Side-chain replacements in a minibinder against a DUF1488 family protein

The target is a DUF1488 family protein from an unclassified Caballeronia.

Target sequence: MELPINQPPLRLTKRGVEFSVMRNNQSIACVMKIEALQQFFWLEPSAADQRILRCFLDGRARIFAVAERKTPICSDNSILLTAKDFRRH

Starting binder sequence: PPRPPASRRDRRRFLRLVRRHSRRGFSPAAIVPVLQRAFTVATFRAVAEALGARSPIEAVEEGLRRLARQ

A model of the two together, with the target as the first chain:
């Protein structure tokens, strides 16, 4: 499968949904844990891969916003999004 | 037709399940999948809307707050 040049690929792996955000003209690798999708984005248990990716895409505006807020705090080249990152406080 | 609001029966059943699992020591995060198996997505969303919650976990947390007031 070929992806558009201007869009990073989405991949579902055992770690969760892998995606990228930009920080200071750098691409930063991110992983969205499945439990965060379940708790905050209405993903049902035992969902098929295509459903998981659809769930992520439907919520992408909020997910990217949370990831981008996390980039200044992270000292390494990767970001993990867990359920804690979507709590109100 | 528009999605019907959560019935009184569905709201009562929701709170009963939240209470039951909370008393068994389940965290709110552990209660979410129990409710996802007990209700269709549409019903769970309708109950969450009736509670003023916009996610599964927020609906469980609001359920717990309401139970604590009883």
């Amino acid at each position: 499968m070929e992806l558009p040049i201007n869009q990073p690929p989405l991949r579902l792996t055992k770690r969760g949904v892998e995606f990228s955000v930009m920080r200071n003209n750098q691409s930063i690798a991110c992983v969205m844990k499945i439990e965060a999708l379940q708790q905050f984005f209405w993903l049902e248990p035992s969902a098929a891969d295509q459903r998981i990716l659809r769930c992520f895409l439907d919520g992408r505006a909020r997910i990217f916003a949370v990831a981008e807020r996390k980039t200044p705090i992270c000292s390494d080249n990767s970001i993990l999004l867990t359920a804690k990152d979507f709590r109100r406080h | 037709p528009p999605r019907p609001p959560a019935s009184r029966r569905d709201r009562r059943r929701f709170l009963r399940l939240v209470r039951r699992h909370s008393r068994r020591g389940f965290s709110p995060a552990a209660i979410v999948p129990v409710l996802q198996r007990a209700f269709t997505v549409a019903t769970f969303r309708a109950v969450a809307e009736a509670l003023g919650a916009r996610s599964p976990i927020e609906a469980v947390e609001e359920g717990l707050r309401r139970l604590a007031r009883q």

All structures and effects described here come from prediction rather than measurement, and real binding may differ.

The first candidate is R45W. In the starting design, which serves as the baseline, R45 sits in the binder's third helix and rests against the target's W42. The predicted annotation for R45W is strongly affinity-reducing. The variant cannot be placed on the target with confidence, so its contacts are unknown. A plausible reading is that a rigid indole fits poorly where the long, flexible arginine can lie along the target's ring.

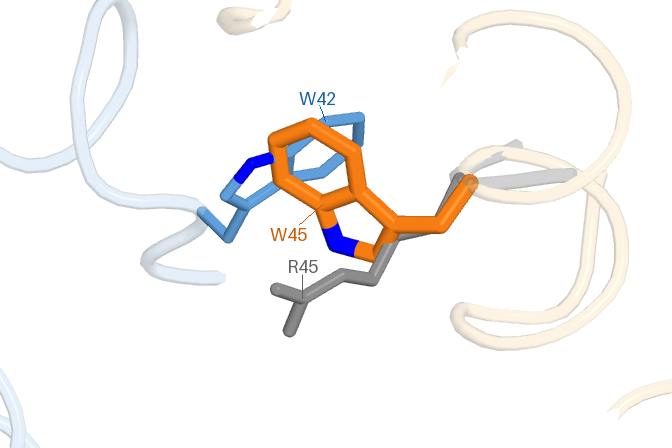
R45W laid onto the baseline's pose near target W42, with the old side chain in gray, the new one in orange and target residues in blue. These views use one predicted model apiece and draw its polar contacts as dashes; the discussion ignores those that don't recur across predictions.

R45L replaces the same arginine, again beside target W42, with a branched aliphatic side chain. Computed for R45L: weaker binding to the target. Leucine still touches W42, so hydrophobic contact alone does not seem sufficient. Both replacements give up arginine's reach and positive charge, either of which could suit an aromatic neighbor. The baseline keeps R45.

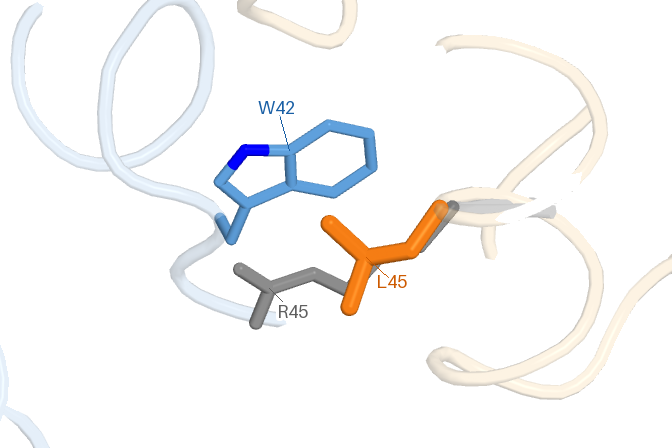
R45L beside target W42.

R65Q removes a positive charge from the binder's fourth helix, where R65 lies close to the like-charged R88 of the target. The R65Q variant's affinity probably stays level with the baseline. The glutamine finds no lasting partner on the target. Any repulsion between the two arginines is presumably mild, and the replacement is not adopted.

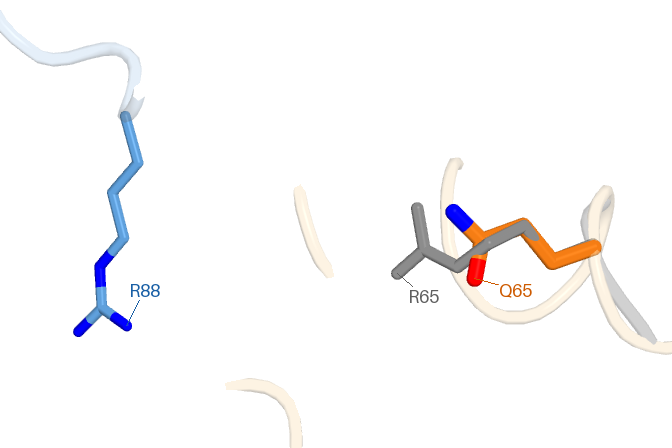
R65Q with target R88.

E58F, also in the fourth helix, puts an aromatic ring in place of a glutamate that forms a salt bridge with target R88. The sequence containing E58F is predicted to bind the target much more loosely. No reliable bound arrangement emerges. The replacement both removes a negative charge and adds hydrophobic bulk, and this candidate cannot tell those effects apart. E58 stays.

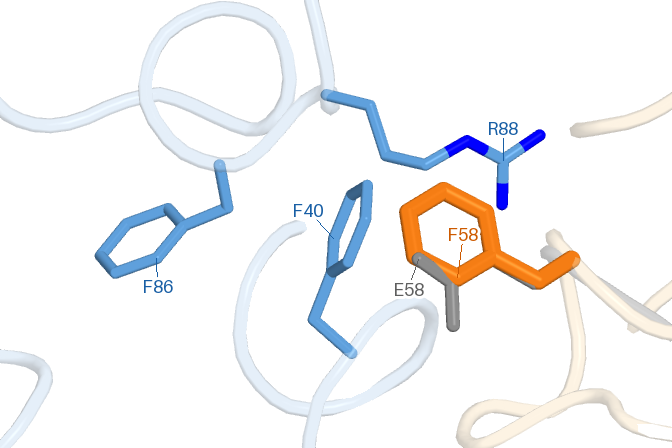
E58F laid onto the baseline's pose, with target F40, F86 and R88.

A48R lengthens a small residue in the binder's third helix that sits against target W42. The predicted annotation for A48R is strongly affinity-reducing. Here too the position of the binder on the target becomes uncertain. Alanine reaches W42 with only a methyl group, which suggests that the helix comes too close to the ring to leave room for arginine. The baseline is unchanged.

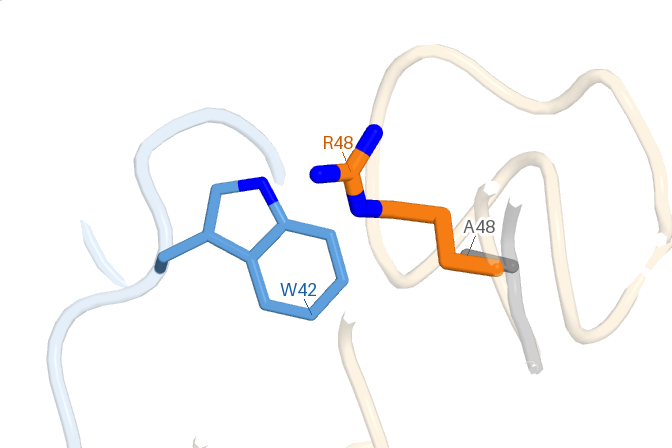
A48R laid onto the baseline's pose next to target W42.

E61Q swaps an acid for its neutral amide in the fourth helix, where binder E61 forms a salt bridge with target R87. Computed for E61Q: weaker binding to the target. The glutamine holds no consistent contact, and binder R54 now comes near target R88, a pairing of like charges. Since glutamine is nearly the same size as glutamate, the lost charge is the likely cause. The replacement is dropped.

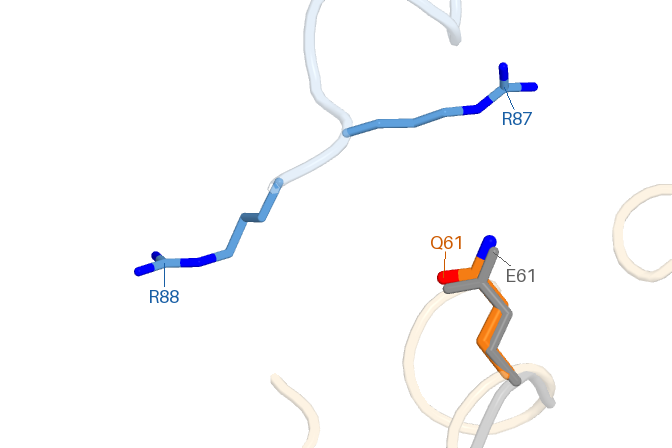
E61Q with target R87 and R88.

E61R reverses the charge of that same partner of target R87. The E61R variant's affinity probably sinks below the baseline. Its placement is too uncertain for contacts to be read. Together, the two replacements suggest that this baseline benefits from a negative charge facing the target's neighboring arginines, R87 and R88. E61 is retained.

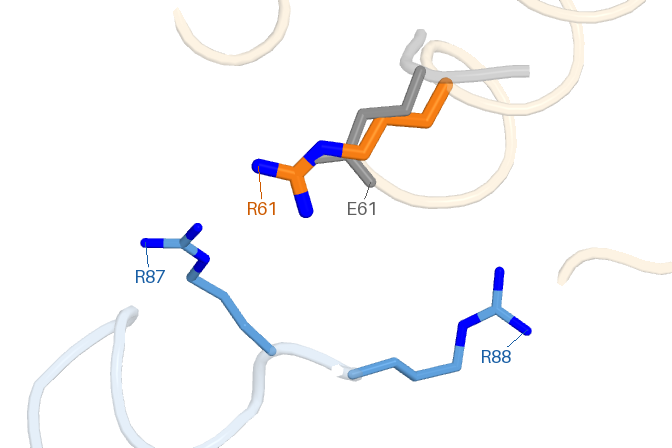
E61R with target R87 and R88.

R54H alters the loop between the binder's third and fourth helices, where R54 lies near another positive side chain, the target's R62. The sequence containing R54H is expected to bind the target about as tightly as the baseline. The histidine only grazes target W42, and the like-charge pairing is gone. That pairing apparently costs little, perhaps because flexible side chains on a loop can move apart. The baseline keeps R54.

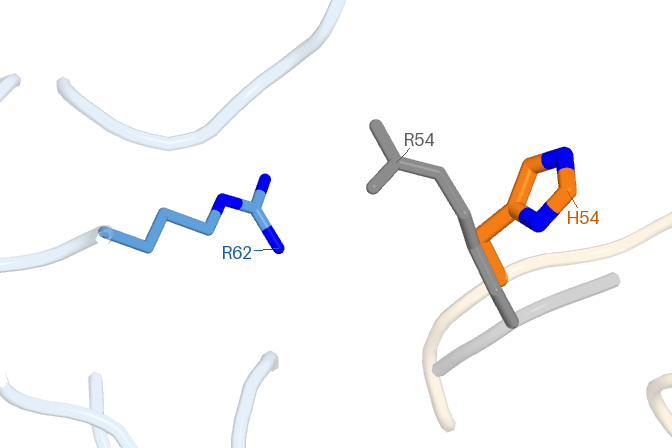
R54H with target R62.

R65E places a negative charge in the fourth helix where the binder's arginine sits near target R88. The predicted annotation for R65E is affinity-neutral. The new glutamate forms no persistent contact, and the salt bridge from binder E58 to R88 disappears. Position 65 thus seems indifferent to charge. The E58 bridge also looks dispensable here, which casts doubt on its loss as the whole explanation for E58F. R65E is not carried forward.

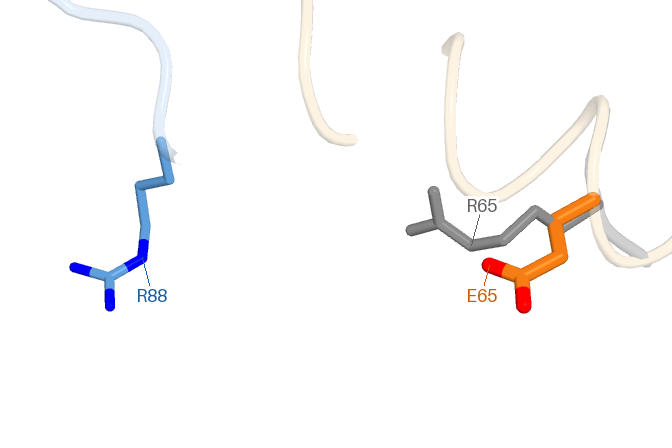
R65E with target R88.

I57F introduces an aromatic ring near the start of the binder's fourth helix. I57 lies against target Q39 and F40, and its backbone forms a hydrogen bond with the backbone of Q39. Computed for I57F: much tighter binding to the target. Phenylalanine preserves all of these contacts and also reaches target R87, while the backbone of binder A29 gains a hydrogen bond to Q39. The salt bridges from binder E58 to R88 and from binder E61 to R87 are both lost. The ring probably fills the space among Q39, F40 and R87 more completely, and an aromatic face is a good partner for an arginine side chain. That fit appears to outweigh the lost ion pairs. The I57F variant becomes the baseline.

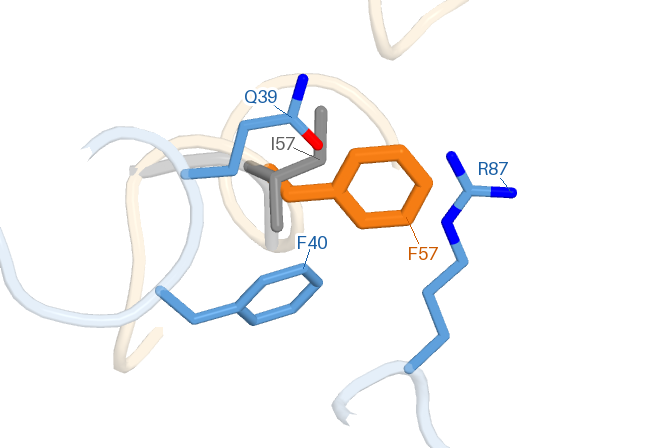
I57F among target Q39, F40 and R87.

Q36Y lies in the binder's second helix. In the current baseline, Q36 hydrogen-bonds to the backbone of target Q38 and L43 and leans on P45. The Q36Y variant's affinity probably rises above the baseline. Tyrosine keeps the backbone hydrogen bonds and spreads its contact across target Q38, L43, E44 and P45. The likely advantage is that its hydroxyl takes over the polar role of the amide while its ring covers more of the target's loop. The replacement is carried forward, making I57F+Q36Y the baseline.

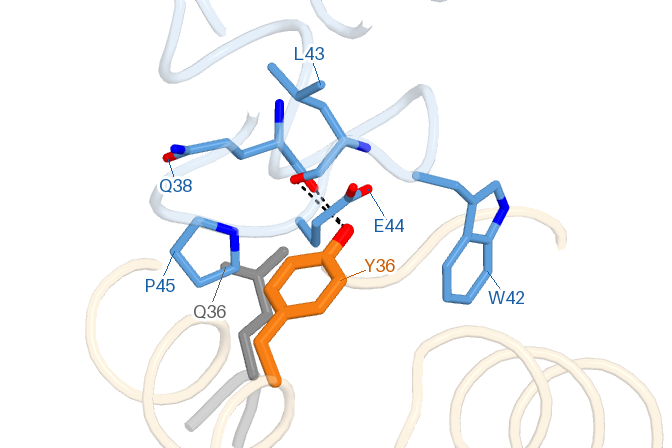
Q36Y with target Q38, W42, L43, E44 and P45.

F26M exchanges a ring for a flexible hydrophobic chain in a binder loop, at a position with no regular contact with the target. The sequence containing F26M is predicted to bind with essentially unchanged tightness. Methionine does not engage the target either, as might be expected for a position outside the interface. F26 remains.

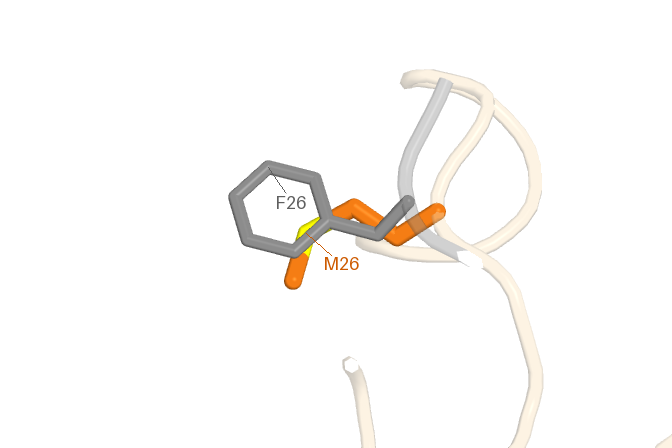
F26M, with no target residue near enough to be drawn.

A29S adds a hydroxyl to a residue in the binder's second helix that makes only light contact with target Q39. The predicted annotation for A29S is affinity-neutral. The serine hydrogen-bonds to Q39 through its backbone. Alanine can offer the same bond, as it does in the I57F candidate, so the hydroxyl probably contributes little. The baseline keeps A29.

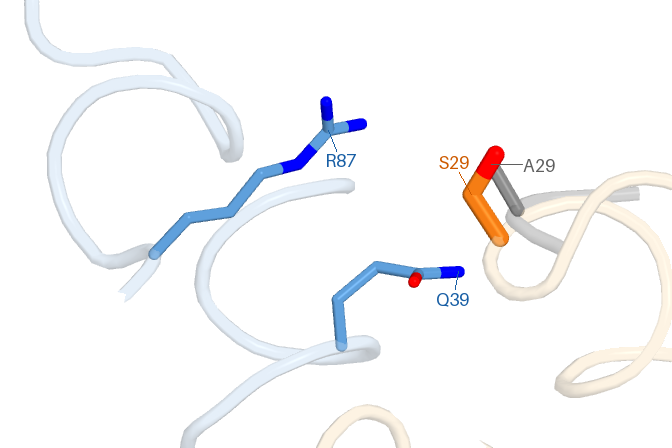
A29S with target Q39 and R87.

V41S makes a third-helix position smaller and more polar, where the binder's valine touches target W42 and E44. Computed for V41S: binding to the target about unaltered. Serine only brushes E44, binder Y36 loses its nonpolar contact with target L43, and binder R45 moves near the like-charged R51 of the target. These changes look unfavorable, so the contacts do not explain the level result, although the valine may simply be peripheral. V41S is not adopted.

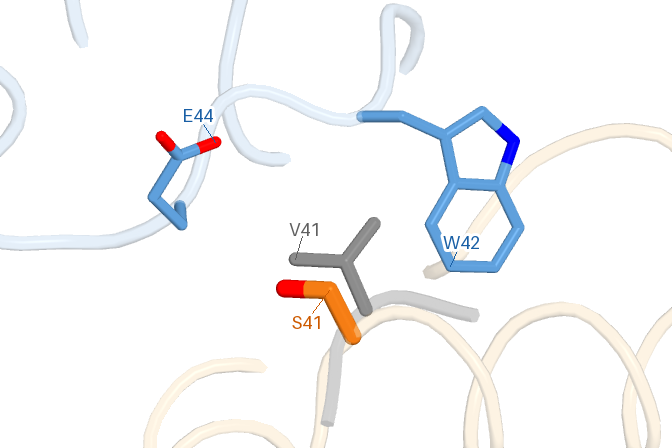
V41S with target W42 and E44.

A48S returns to the third-helix alanine that sits against target W42, this time adding a hydroxyl. The A48S variant's affinity probably stays level with the baseline. Serine maintains the contact with W42. Set beside A48R, this suggests that the position needs a small side chain but can accept some polarity. A48 stays in the baseline.

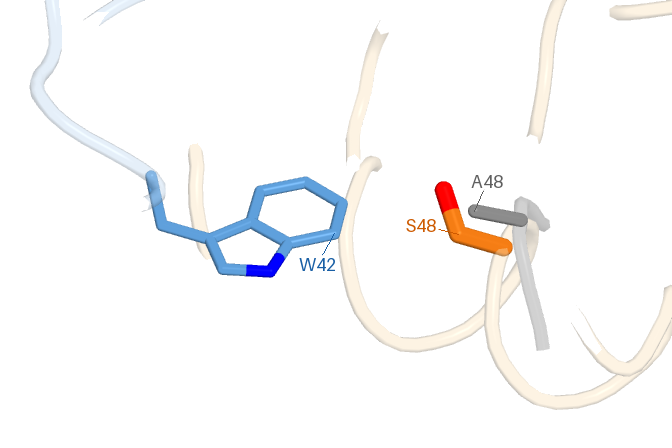
A48S next to target W42.

F57T puts a short, polar side chain in the fourth helix, where the binder's phenylalanine contacts target Q39, F40 and R87 and shares a backbone hydrogen bond with Q39. The sequence containing F57T is predicted to bind the target more loosely. Threonine retains the backbone bond, adds a hydrogen bond from its side chain to the backbone of Q39 and still touches F40. However, it no longer lies against Q39 or R87. The added bond apparently cannot repay the lost surface, which agrees with the ring's predicted advantage over isoleucine. F57 is kept.

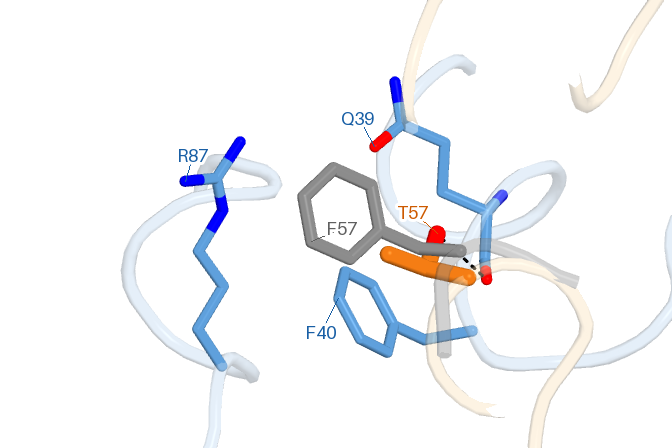
F57T among target Q39, F40 and R87.

The best design overall is I57F+Q36Y. It is predicted to bind far better than the starting design, and its interface is modelled with confidence.

Final binder sequence: PPRPPASRRDRRRFLRLVRRHSRRGFSPAAIVPVLYRAFTVATFRAVAEALGARSPFEAVEEGLRRLARQ

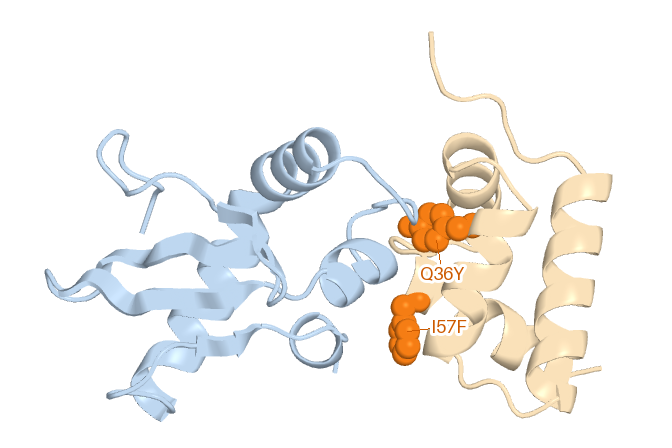
The final complex, with the target in pale blue, the binder in pale orange and the side chains that differ from the start as orange spheres.

Against this target, the predictions favor aromatic side chains that broaden contact while preserving hydrogen bonds to the target's backbone. Phenylalanine at binder position 57 gives the largest predicted gain, meeting target Q39, F40 and R87, with binder S55 and P56 also resting on F40. Tyrosine at binder position 36 serves target Q38 and the loop from L43 to P45. Between these sites, target W42 is surrounded by binder V41, F44, R45, A48 and P56, and it hydrogen-bonds to the backbone of binder R54. Here the predictions favor arginine at position 45 and a small residue, alanine or serine, at 48. The side chains of binder F44, S55 and P56 are untested.

The predictions argue against tryptophan or leucine at binder position 45, arginine at 48, phenylalanine at 58 and threonine at 57. They favor keeping the binder's glutamates at 58 and 61, with the caution that both are tested only before I57F and neither forms a salt bridge in the final design. The replacements tried at binder positions 26, 29, 41, 54 and 65 make little predicted difference. On this evidence, a well-fitted ring is expected to do more for binding than an added hydroxyl or the removal of a nearby like charge.